Q: The target is the DUF7768 domain-containing protein from [Ochrobactrum] quorumnocens: MDGYTILQERCNDNEQPLVIIETPYSGDVEANTAYARVGLLDSLRRGEAPIVSHLLHTQVLDNMRPDERSLGIKAGLAWYQAATKCVVYTDRGISGGTERGIDRAEQHGVAIECRWLEKNAWLAGENSEQH

The starting nanobody, numbered sequentially, is: EVQLVESGGGLVQAGESLRLSCAASGSIKRILTMGWYRQPPGKQREGVAAIQLNGDTVYAESVKGRFAISKANAKNTVYLQMNSLRPEDTAVYYCKVLGGRRTYWGQGTQVTVSS

Computed backbone of the complex, before any changes:
Amino acid sequence: MDGYTILQERCNDNEQPLVIIETPYSGDVEANTAYARVGLLDSLRRGEAPIVSHLLHTQVLDNMRPDERSLGIKAGLAWYQAATKCVVYTDRGISGGTERGIDRAEQHGVAIECRWLEKNAWLAGENSEQH
Amino acid sequence: EVQLVESGGGLVQAGESLRLSCAASGSIKRILTMGWYRQPPGKQREGVAAIQLNGDTVYAESVKGRFAISKANAKNTVYLQMNSLRPEDTAVYYCKVLGGRRTYWGQGTQVTVSS
């Protein structure tokens, strides 16, 4: 089996599904970015074609400027016009950005899938506002 | 308004089983995760088990093989089947639901396991 045959299949009918990865960014940006990179890798290893908008857009846009943050969010959400799936990594909670992504996915009929990267972190996590 | 109603707690002997239920009512936005925490007497609350929208599960090491979490999506209900109960499982058990950005907690149900 040569590489030419494999390449032709990938170009036509075997394209990896385009997925939008939803992970938090704001808050602890360093930790959230590291988490997003692990989610990106997990998606790639599943044979998906993931986009993590904040990993791309924050390289050229200043998220501390409201107009640039808005531009990045709008551009990120526009990918739902073409996405096959909305993939939500839930270990670090759900951000407002994630909820916007889920809302947009539903508007376009895009399926939502939830995943954990670090299952034991959920069990140990402090998620309660009981007190 | 969202309400979580827990049921199925009680007093049992070691080695017996209980099944906890938690039904979510009201206009809860898309349920992503449902799960159970417990607070043993005099101790901090700890996670027991959780189930994702797509069915993936996680369990605390101390309950693996004995407890099983499940859900009925049409009823917005999560269950915890607790087998081979031990005195150490004595706690108030709390249902937790992640619906959209909001986390919802039940009122708690007492489980007491006597030796």
């Amino acid at each position: 089996m040569d590489g030419y045959t494999i390449l032709q299949e990938r170009c036509n009918d075997n394209e990896q599904p385009l997925v939008i990865i939803e992970t938090p960014y704001s808050g602890d940006v360093e930790a959230n970015t590291a988490y997003a990179r692990v989610g990106l890798l997990d998606s790639l290893r599943r044979g998906e074609a993931p986009i993590v908008s904040h990993l791309l857009h924050t390289q050229v846009l200043d998220n501390m400027r409201p107009d640039e943050r808005s531009l990045g969010i709008k551009a990120g959400l526009a990918w739902y016009q073409a996405a096959t799936k909305c993939v939500v990594y839930t270990d670090r909670g759900i951000s407002g950005g994630t909820e916007r992504g889920i809302d947009r996915a539903e508007q376009h009929g895009v399926a939502i899938e939830c995943r954990w990267l670090e299952k034991n972190a959920w069990l140990a996590g402090e998620n309660s506002e009981q007190h | 308004e969202v309400q979580l109603v827990e049921s199925g707690g009680g007093l049992v002997q070691a080695g017996e089983s209980l099944r906890l239920s938690c039904a979510a009512s009201g206009s809860i936005k898309r349920i992503l995760t449902m799960g159970w925490y417990r607070q043993p007497p005099g101790k901090q609350r700890e996670g027991v088990a959780a189930i994702q929208l797509n069915g993936d599960t996680v369990y605390a090491e101390s309950v693996k093989g004995r407890f099983a979490i499940s859900k009925a999506n049409a009823k917005n209900t999560v269950y915890l089947q607790m087998n081979s109960l031990r005195p150490e499982d004595t706690a108030v058990y709390y249902c937790k639901v992640l619906g959209g950005r909001r986390t919802y907690w039940g009122q708690g149900t007492q489980v007491t396991v006597s030796s």

A: The structures and binding effects that follow are a model's predictions, presumably reasonable but not measured.

Q: What does Thr33→Gly + Thr57→Ala + Tyr59→Phe + Gly100→Asp do? Thr57's backbone hydrogen-bonds to target Lys119, while the others only graze the target.

A: Predicted binding is essentially unchanged. The pose shifts, the bond to Lys119 disappears, and binder Asp100 lies against target Glu99 and near Asp103, both negative like itself. New contacts elsewhere may offset these drawbacks. The starting design remains the template, the best so far.

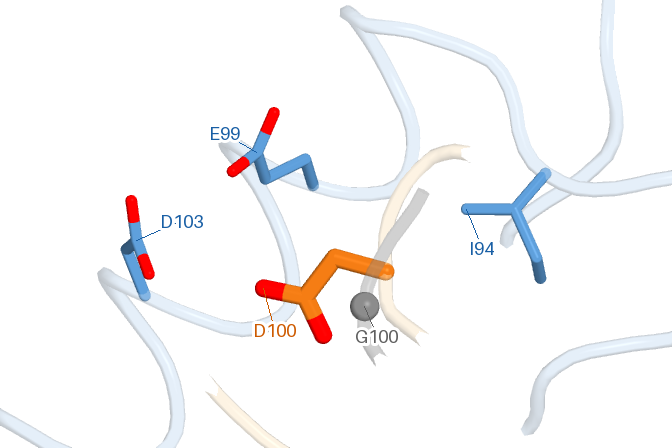
Gly100→Asp near target Ile94, Glu99 and Asp103, with the old side chain gray, the new one orange and target residues blue. These views use one predicted model apiece and draw its polar contacts as dashes; a bond that most other predictions lack is treated as absent in the text.

Q: And Gly100→Ser alone? This CDR3 glycine brushes target Ile94 and Glu99.

A: The calculation shows no real preference, so the template stays. Serine also brushes target Ile102, but seems too peripheral to matter.

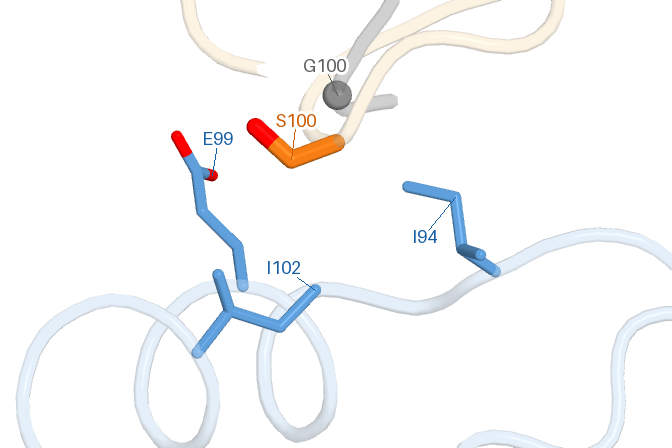
Gly100→Ser with target Ile94, Glu99 and Ile102.

Q: What about Lys29→Ser + Arg30→Ser + Leu53→Ser + Val58→Met? In CDR1, Lys29 forms a salt bridge with target Asp103, and Arg30 with Asp103 and Glu106. In CDR2, Leu53 touches target Cys114, and Val58 touches Trp116, Lys119 and Leu123.

A: Predicted binding is much weaker, and the model cannot place the mutant reliably. Stripping the positive charges that face the target's acidic helix is a plausible cause, though no single mutation can be blamed.

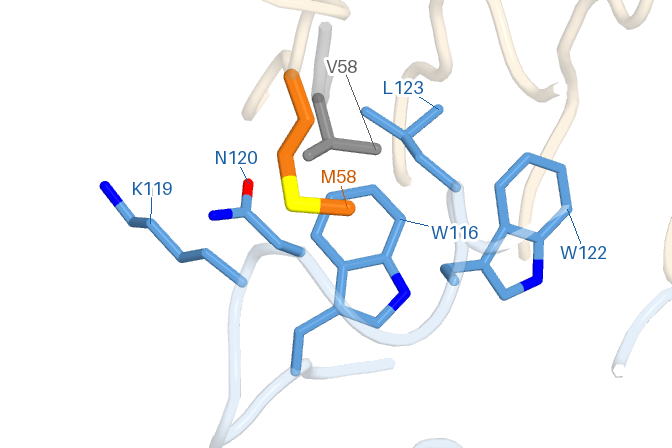
Val58→Met with target Trp116, Lys119, Trp122 and Leu123.

Q: How does Ile51→Val fare? This CDR2 isoleucine hardly reaches target Trp116.

A: Predicted affinity holds steady, and isoleucine stays. Valine's contact is just as faint, so the missing methyl group probably contributes little.

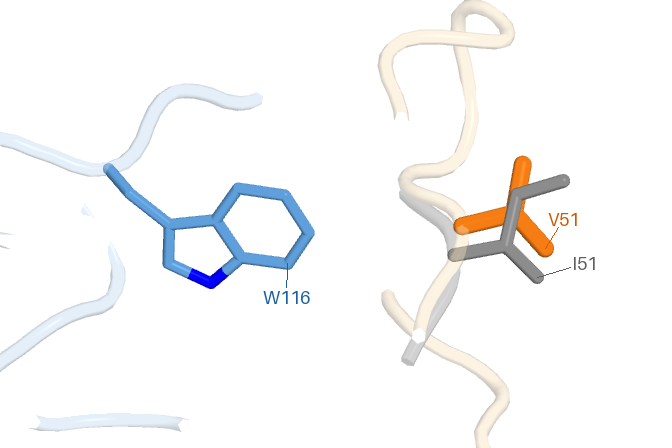
Ile51→Val beside target Trp116.

Q: What happens with Arg101→Pro? In CDR3, Arg101 rests on target Ser95, Gly96 and Glu99, and its backbone hydrogen-bonds to Glu99.

A: Predicted affinity rises sharply, and this mutant becomes the template. Proline still touches Ser95 and Glu99 but loses the hydrogen bond, so the contacts do not explain the gain. Its ring may steady the loop.

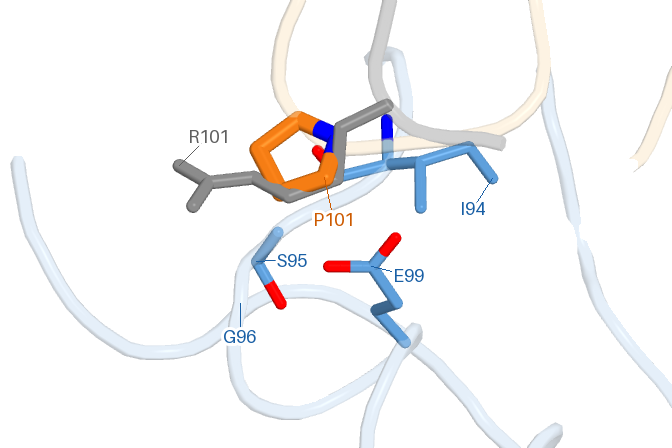
Arg101→Pro with target Ser95, Gly96 and Glu99.

Q: And Leu98→Phe? This CDR3 leucine sits against target Gly93 and Ile94.

A: The calculation strongly disfavors it. Phenylalanine only skims target Ile94 and Asn127, and binder Leu53 and Pro101 also lose contacts. The flat ring probably fits this spot less well than branched leucine.

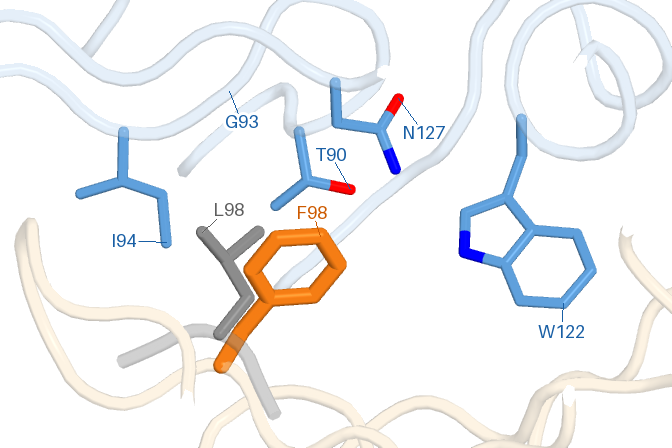
Leu98→Phe with target Gly93, Ile94 and Asn127.

Q: What does Lys29→Pro do, where lysine pairs with target Asp103?

A: Predicted binding is greatly reduced, and no dependable pose emerges. Proline cannot form the salt bridge and may also distort CDR1.

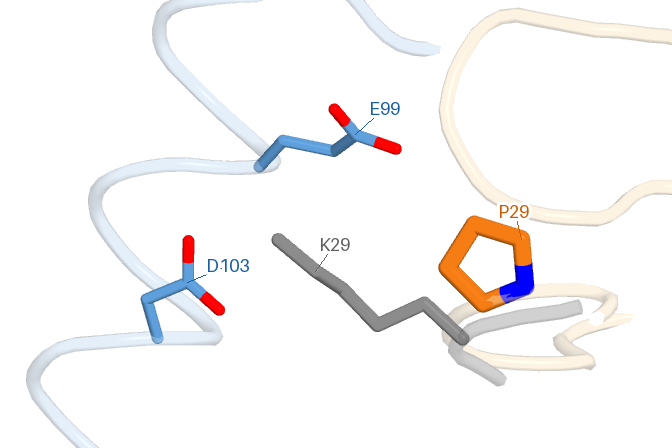
Lys29→Pro with target Glu99 and Asp103.

Q: What about Lys29→His + Ala50→Met + Leu98→Met + Thr103→Glu? Lys29 pairs with target Asp103, Ala50 touches Trp116 and Trp122, Leu98 touches Gly93 and Ile94, and Thr103 grazes Ser128 and Gln130.

A: Together they are expected to reduce affinity greatly. The pose shifts. Binder Met50 keeps both tryptophans and Met98 keeps Ile94, but Glu103 finds no lasting partner and His29, shorter and mostly neutral, scarcely reaches target Asp103. The lost salt bridge is a suspect, as in the other Lys29 mutants, but is not isolated here.

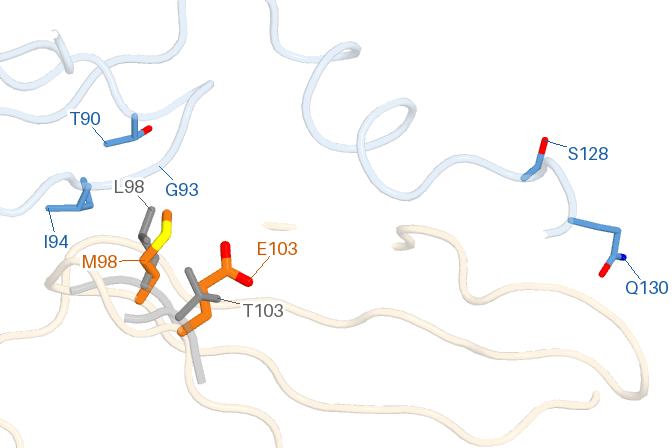
Leu98→Met and Thr103→Glu with target Gly93, Ile94, Ser128 and Gln130.

Q: How does Val58→Asp do? The valine lies against target Trp116, Lys119 and Leu123.

A: Predicted binding is about the same, and the template stands. Aspartate keeps only Trp116, and binder Thr57 loses its bond to Lys119, suggesting that those other contacts are dispensable.

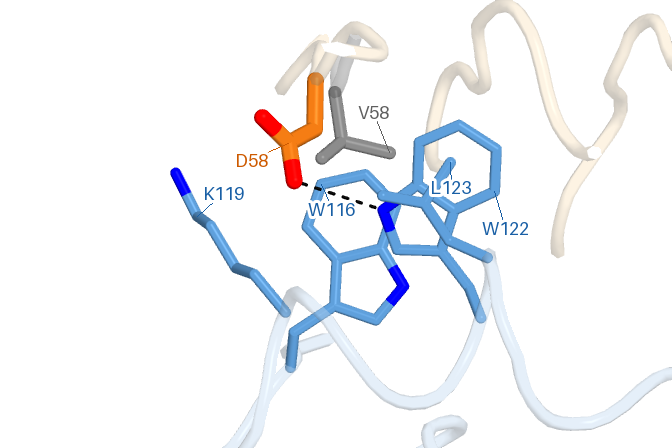
Val58→Asp with target Trp116, Lys119 and Leu123.

Q: And Leu32→Arg? This CDR1 leucine nestles against target Ile94 and Cys114.

A: Predicted affinity falls steeply, and the binder's placement becomes uncertain. A long, charged side chain is probably costly to bury in this nonpolar patch.

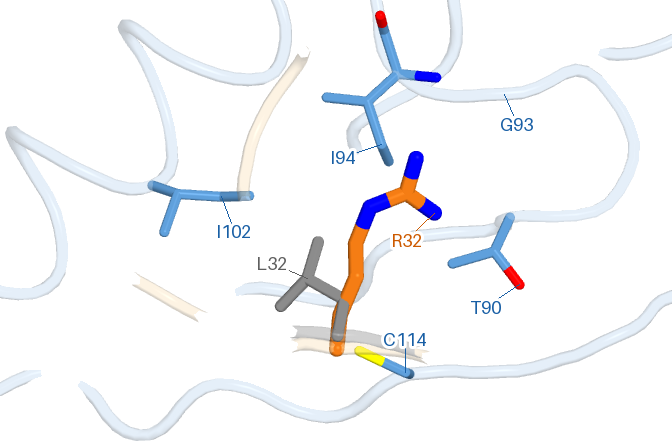
Leu32→Arg, laid onto the earlier design's pose, with target Ile94, Ile102 and Cys114.

Q: What about Gln52→Leu? This CDR2 glutamine hydrogen-bonds to target Thr90 and lies on Cys114 and Trp116.

A: Predicted binding is far weaker, again without a trustworthy pose. Leucine is similar in size but its side chain cannot hydrogen-bond, so this site likely needs a polar group.

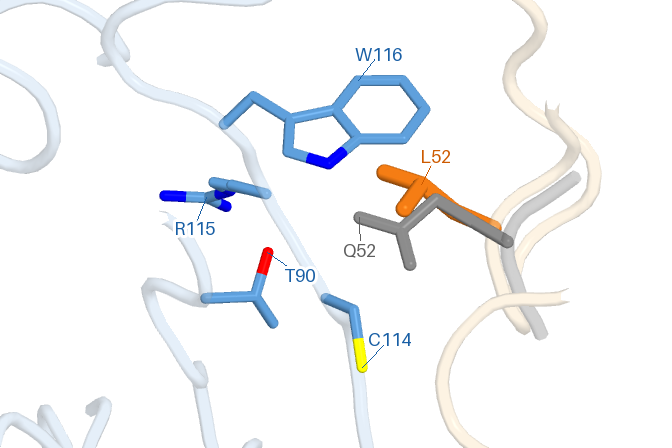
Gln52→Leu with target Thr90, Cys114 and Trp116.

Q: What does Val58→Lys do at the position touching target Trp116, Lys119 and Leu123?

A: Predicted binding is improved, and Lys58 joins Pro101 in the template. Lysine lies against target Trp116 and Trp122, although binder Gly47 and Thr57 lose their backbone hydrogen bonds. Its long chain and positive tip may suit the aromatic rings better than short valine or aspartate does.

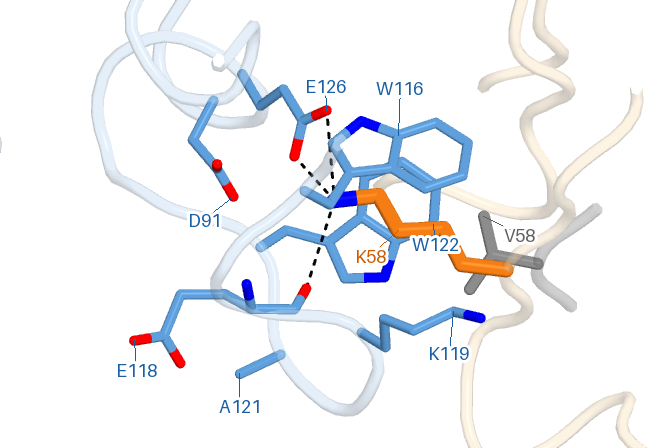
Val58→Lys with target Trp116, Lys119 and Trp122.

Q: And Pro101→Ser? The proline now rests on target Glu99.

A: This mutant is strongly disfavored by the calculation. Serine instead touches target Ile102 and hydrogen-bonds to Asp103, while binder Leu98 loses target Gly93. A more flexible loop may settle differently here, at a cost the new bond does not repay.

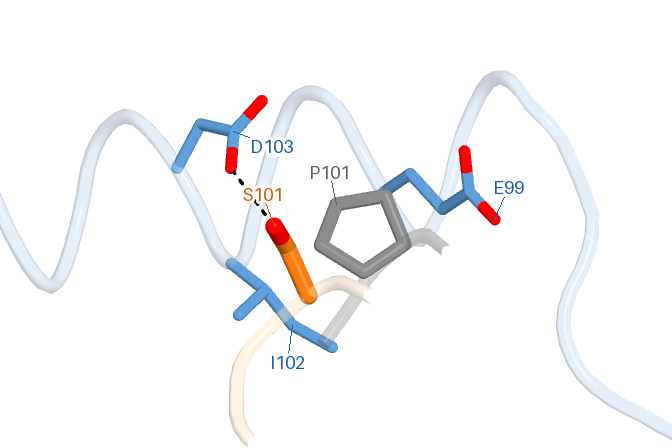
Pro101→Ser, with the old binder laid onto the new pose, beside target Glu99, Ile102 and Asp103.

Q: What happens with Thr33→Glu + Gln52→Asn + Gly100→Ser + Pro101→Ser? Thr33 grazes target Thr90 and Trp116, and Gln52 hydrogen-bonds to Thr90 and the Arg115 backbone. Gly100 brushes Ile94 and Glu99, and Pro101 touches Glu99.

A: The combination is expected to enhance affinity and becomes the template. Binder Glu33 hydrogen-bonds to target Thr90 and Trp116, Asn52 bonds to the Cys114 backbone, and both serines make only light contact. Earlier, Ser100 alone was neutral and Ser101 alone was strongly disfavored, so the new polar network may be responsible, though neither Glu33 nor Asn52 is tested separately. Proline at 101 evidently is not needed in every context.

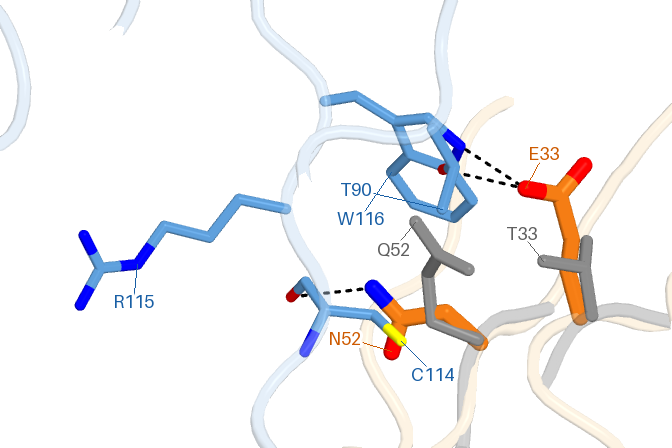
Gln52→Asn and Thr33→Glu with target Thr90, Cys114, Arg115 and Trp116.

Q: How about Ala50→Leu? This CDR2 alanine touches target Trp116 and Trp122.

A: Predicted affinity barely moves, so alanine stays. Leucine meets the same rings. Binder Gly47 regains its backbone bond to target Leu123 while Tyr37 loses contacts, so the extra bulk seems merely to trade interactions.

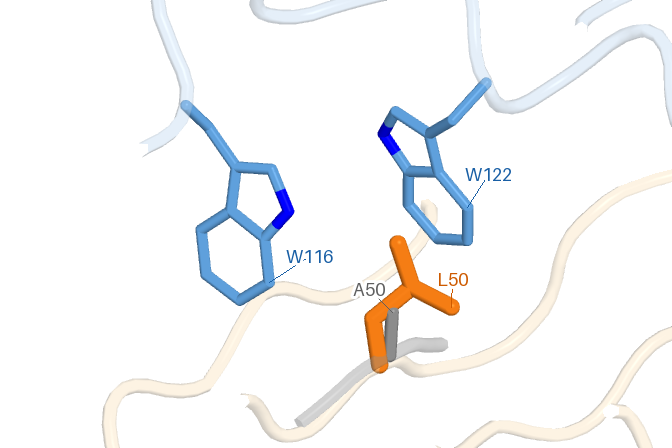
Ala50→Leu with target Trp116 and Trp122.

Q: And Asn54→Ser? This CDR2 asparagine touches target Glu113 and hydrogen-bonds to the Cys114 backbone.

A: Predicted binding is unchanged, and asparagine is retained. Serine gives up Glu113 but preserves the hydrogen bond, which may be the more useful contact.

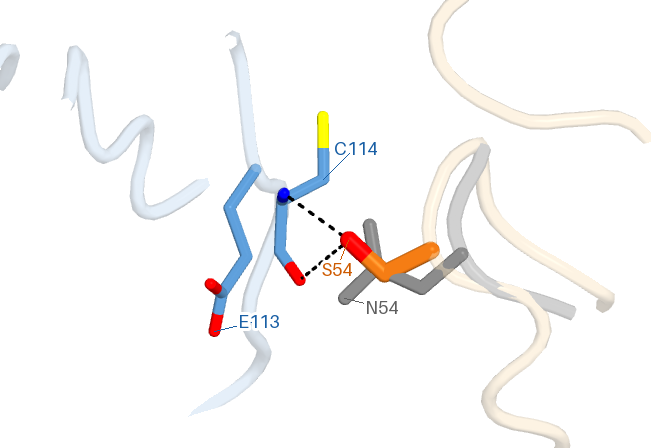
Asn54→Ser with target Glu113 and Cys114.

Q: Which design comes out best overall?

A: The one carrying Thr33→Glu + Gln52→Asn + Val58→Lys + Gly100→Ser + Arg101→Ser. Its predicted binding is much stronger than at the start, and its modelled interface is confident.

Its sequence is: EVQLVESGGGLVQAGESLRLSCAASGSIKRILEMGWYRQPPGKQREGVAAINLNGDTKYAESVKGRFAISKANAKNTVYLQMNSLRPEDTAVYYCKVLGSSRTYWGQGTQVTVSS

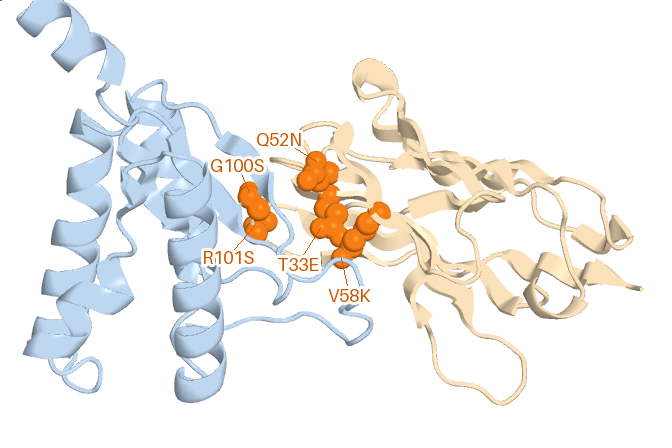
The final complex, with the target pale blue, the binder pale orange and side chains that differ from the start as orange spheres.

Q: What does this target want from a binder?

A: The predictions favor positive side chains, binder Lys29 and Arg30, facing the helix that carries target Glu99, Asp103 and Glu106. They favor leucines at binder positions 32 and 98, covering the nonpolar patch of target Ile94, Ile102 and Cys114. Beside it, they favor hydrogen-bonding side chains, binder Glu33, Asn52 and Asn54 or Ser54, meeting target Thr90, Trp116 and the Cys114 backbone. Against target Trp116 and Trp122, lysine is preferred at binder position 58, while position 50 accepts alanine or leucine.

The calculation argues against giving up Lys29, burying a charge at 32, placing a nonpolar residue at 52 or putting an aromatic ring at 98. Position 101 depends on its surroundings: proline is favored over arginine or serine as a single mutation, and serine does well only alongside other changes.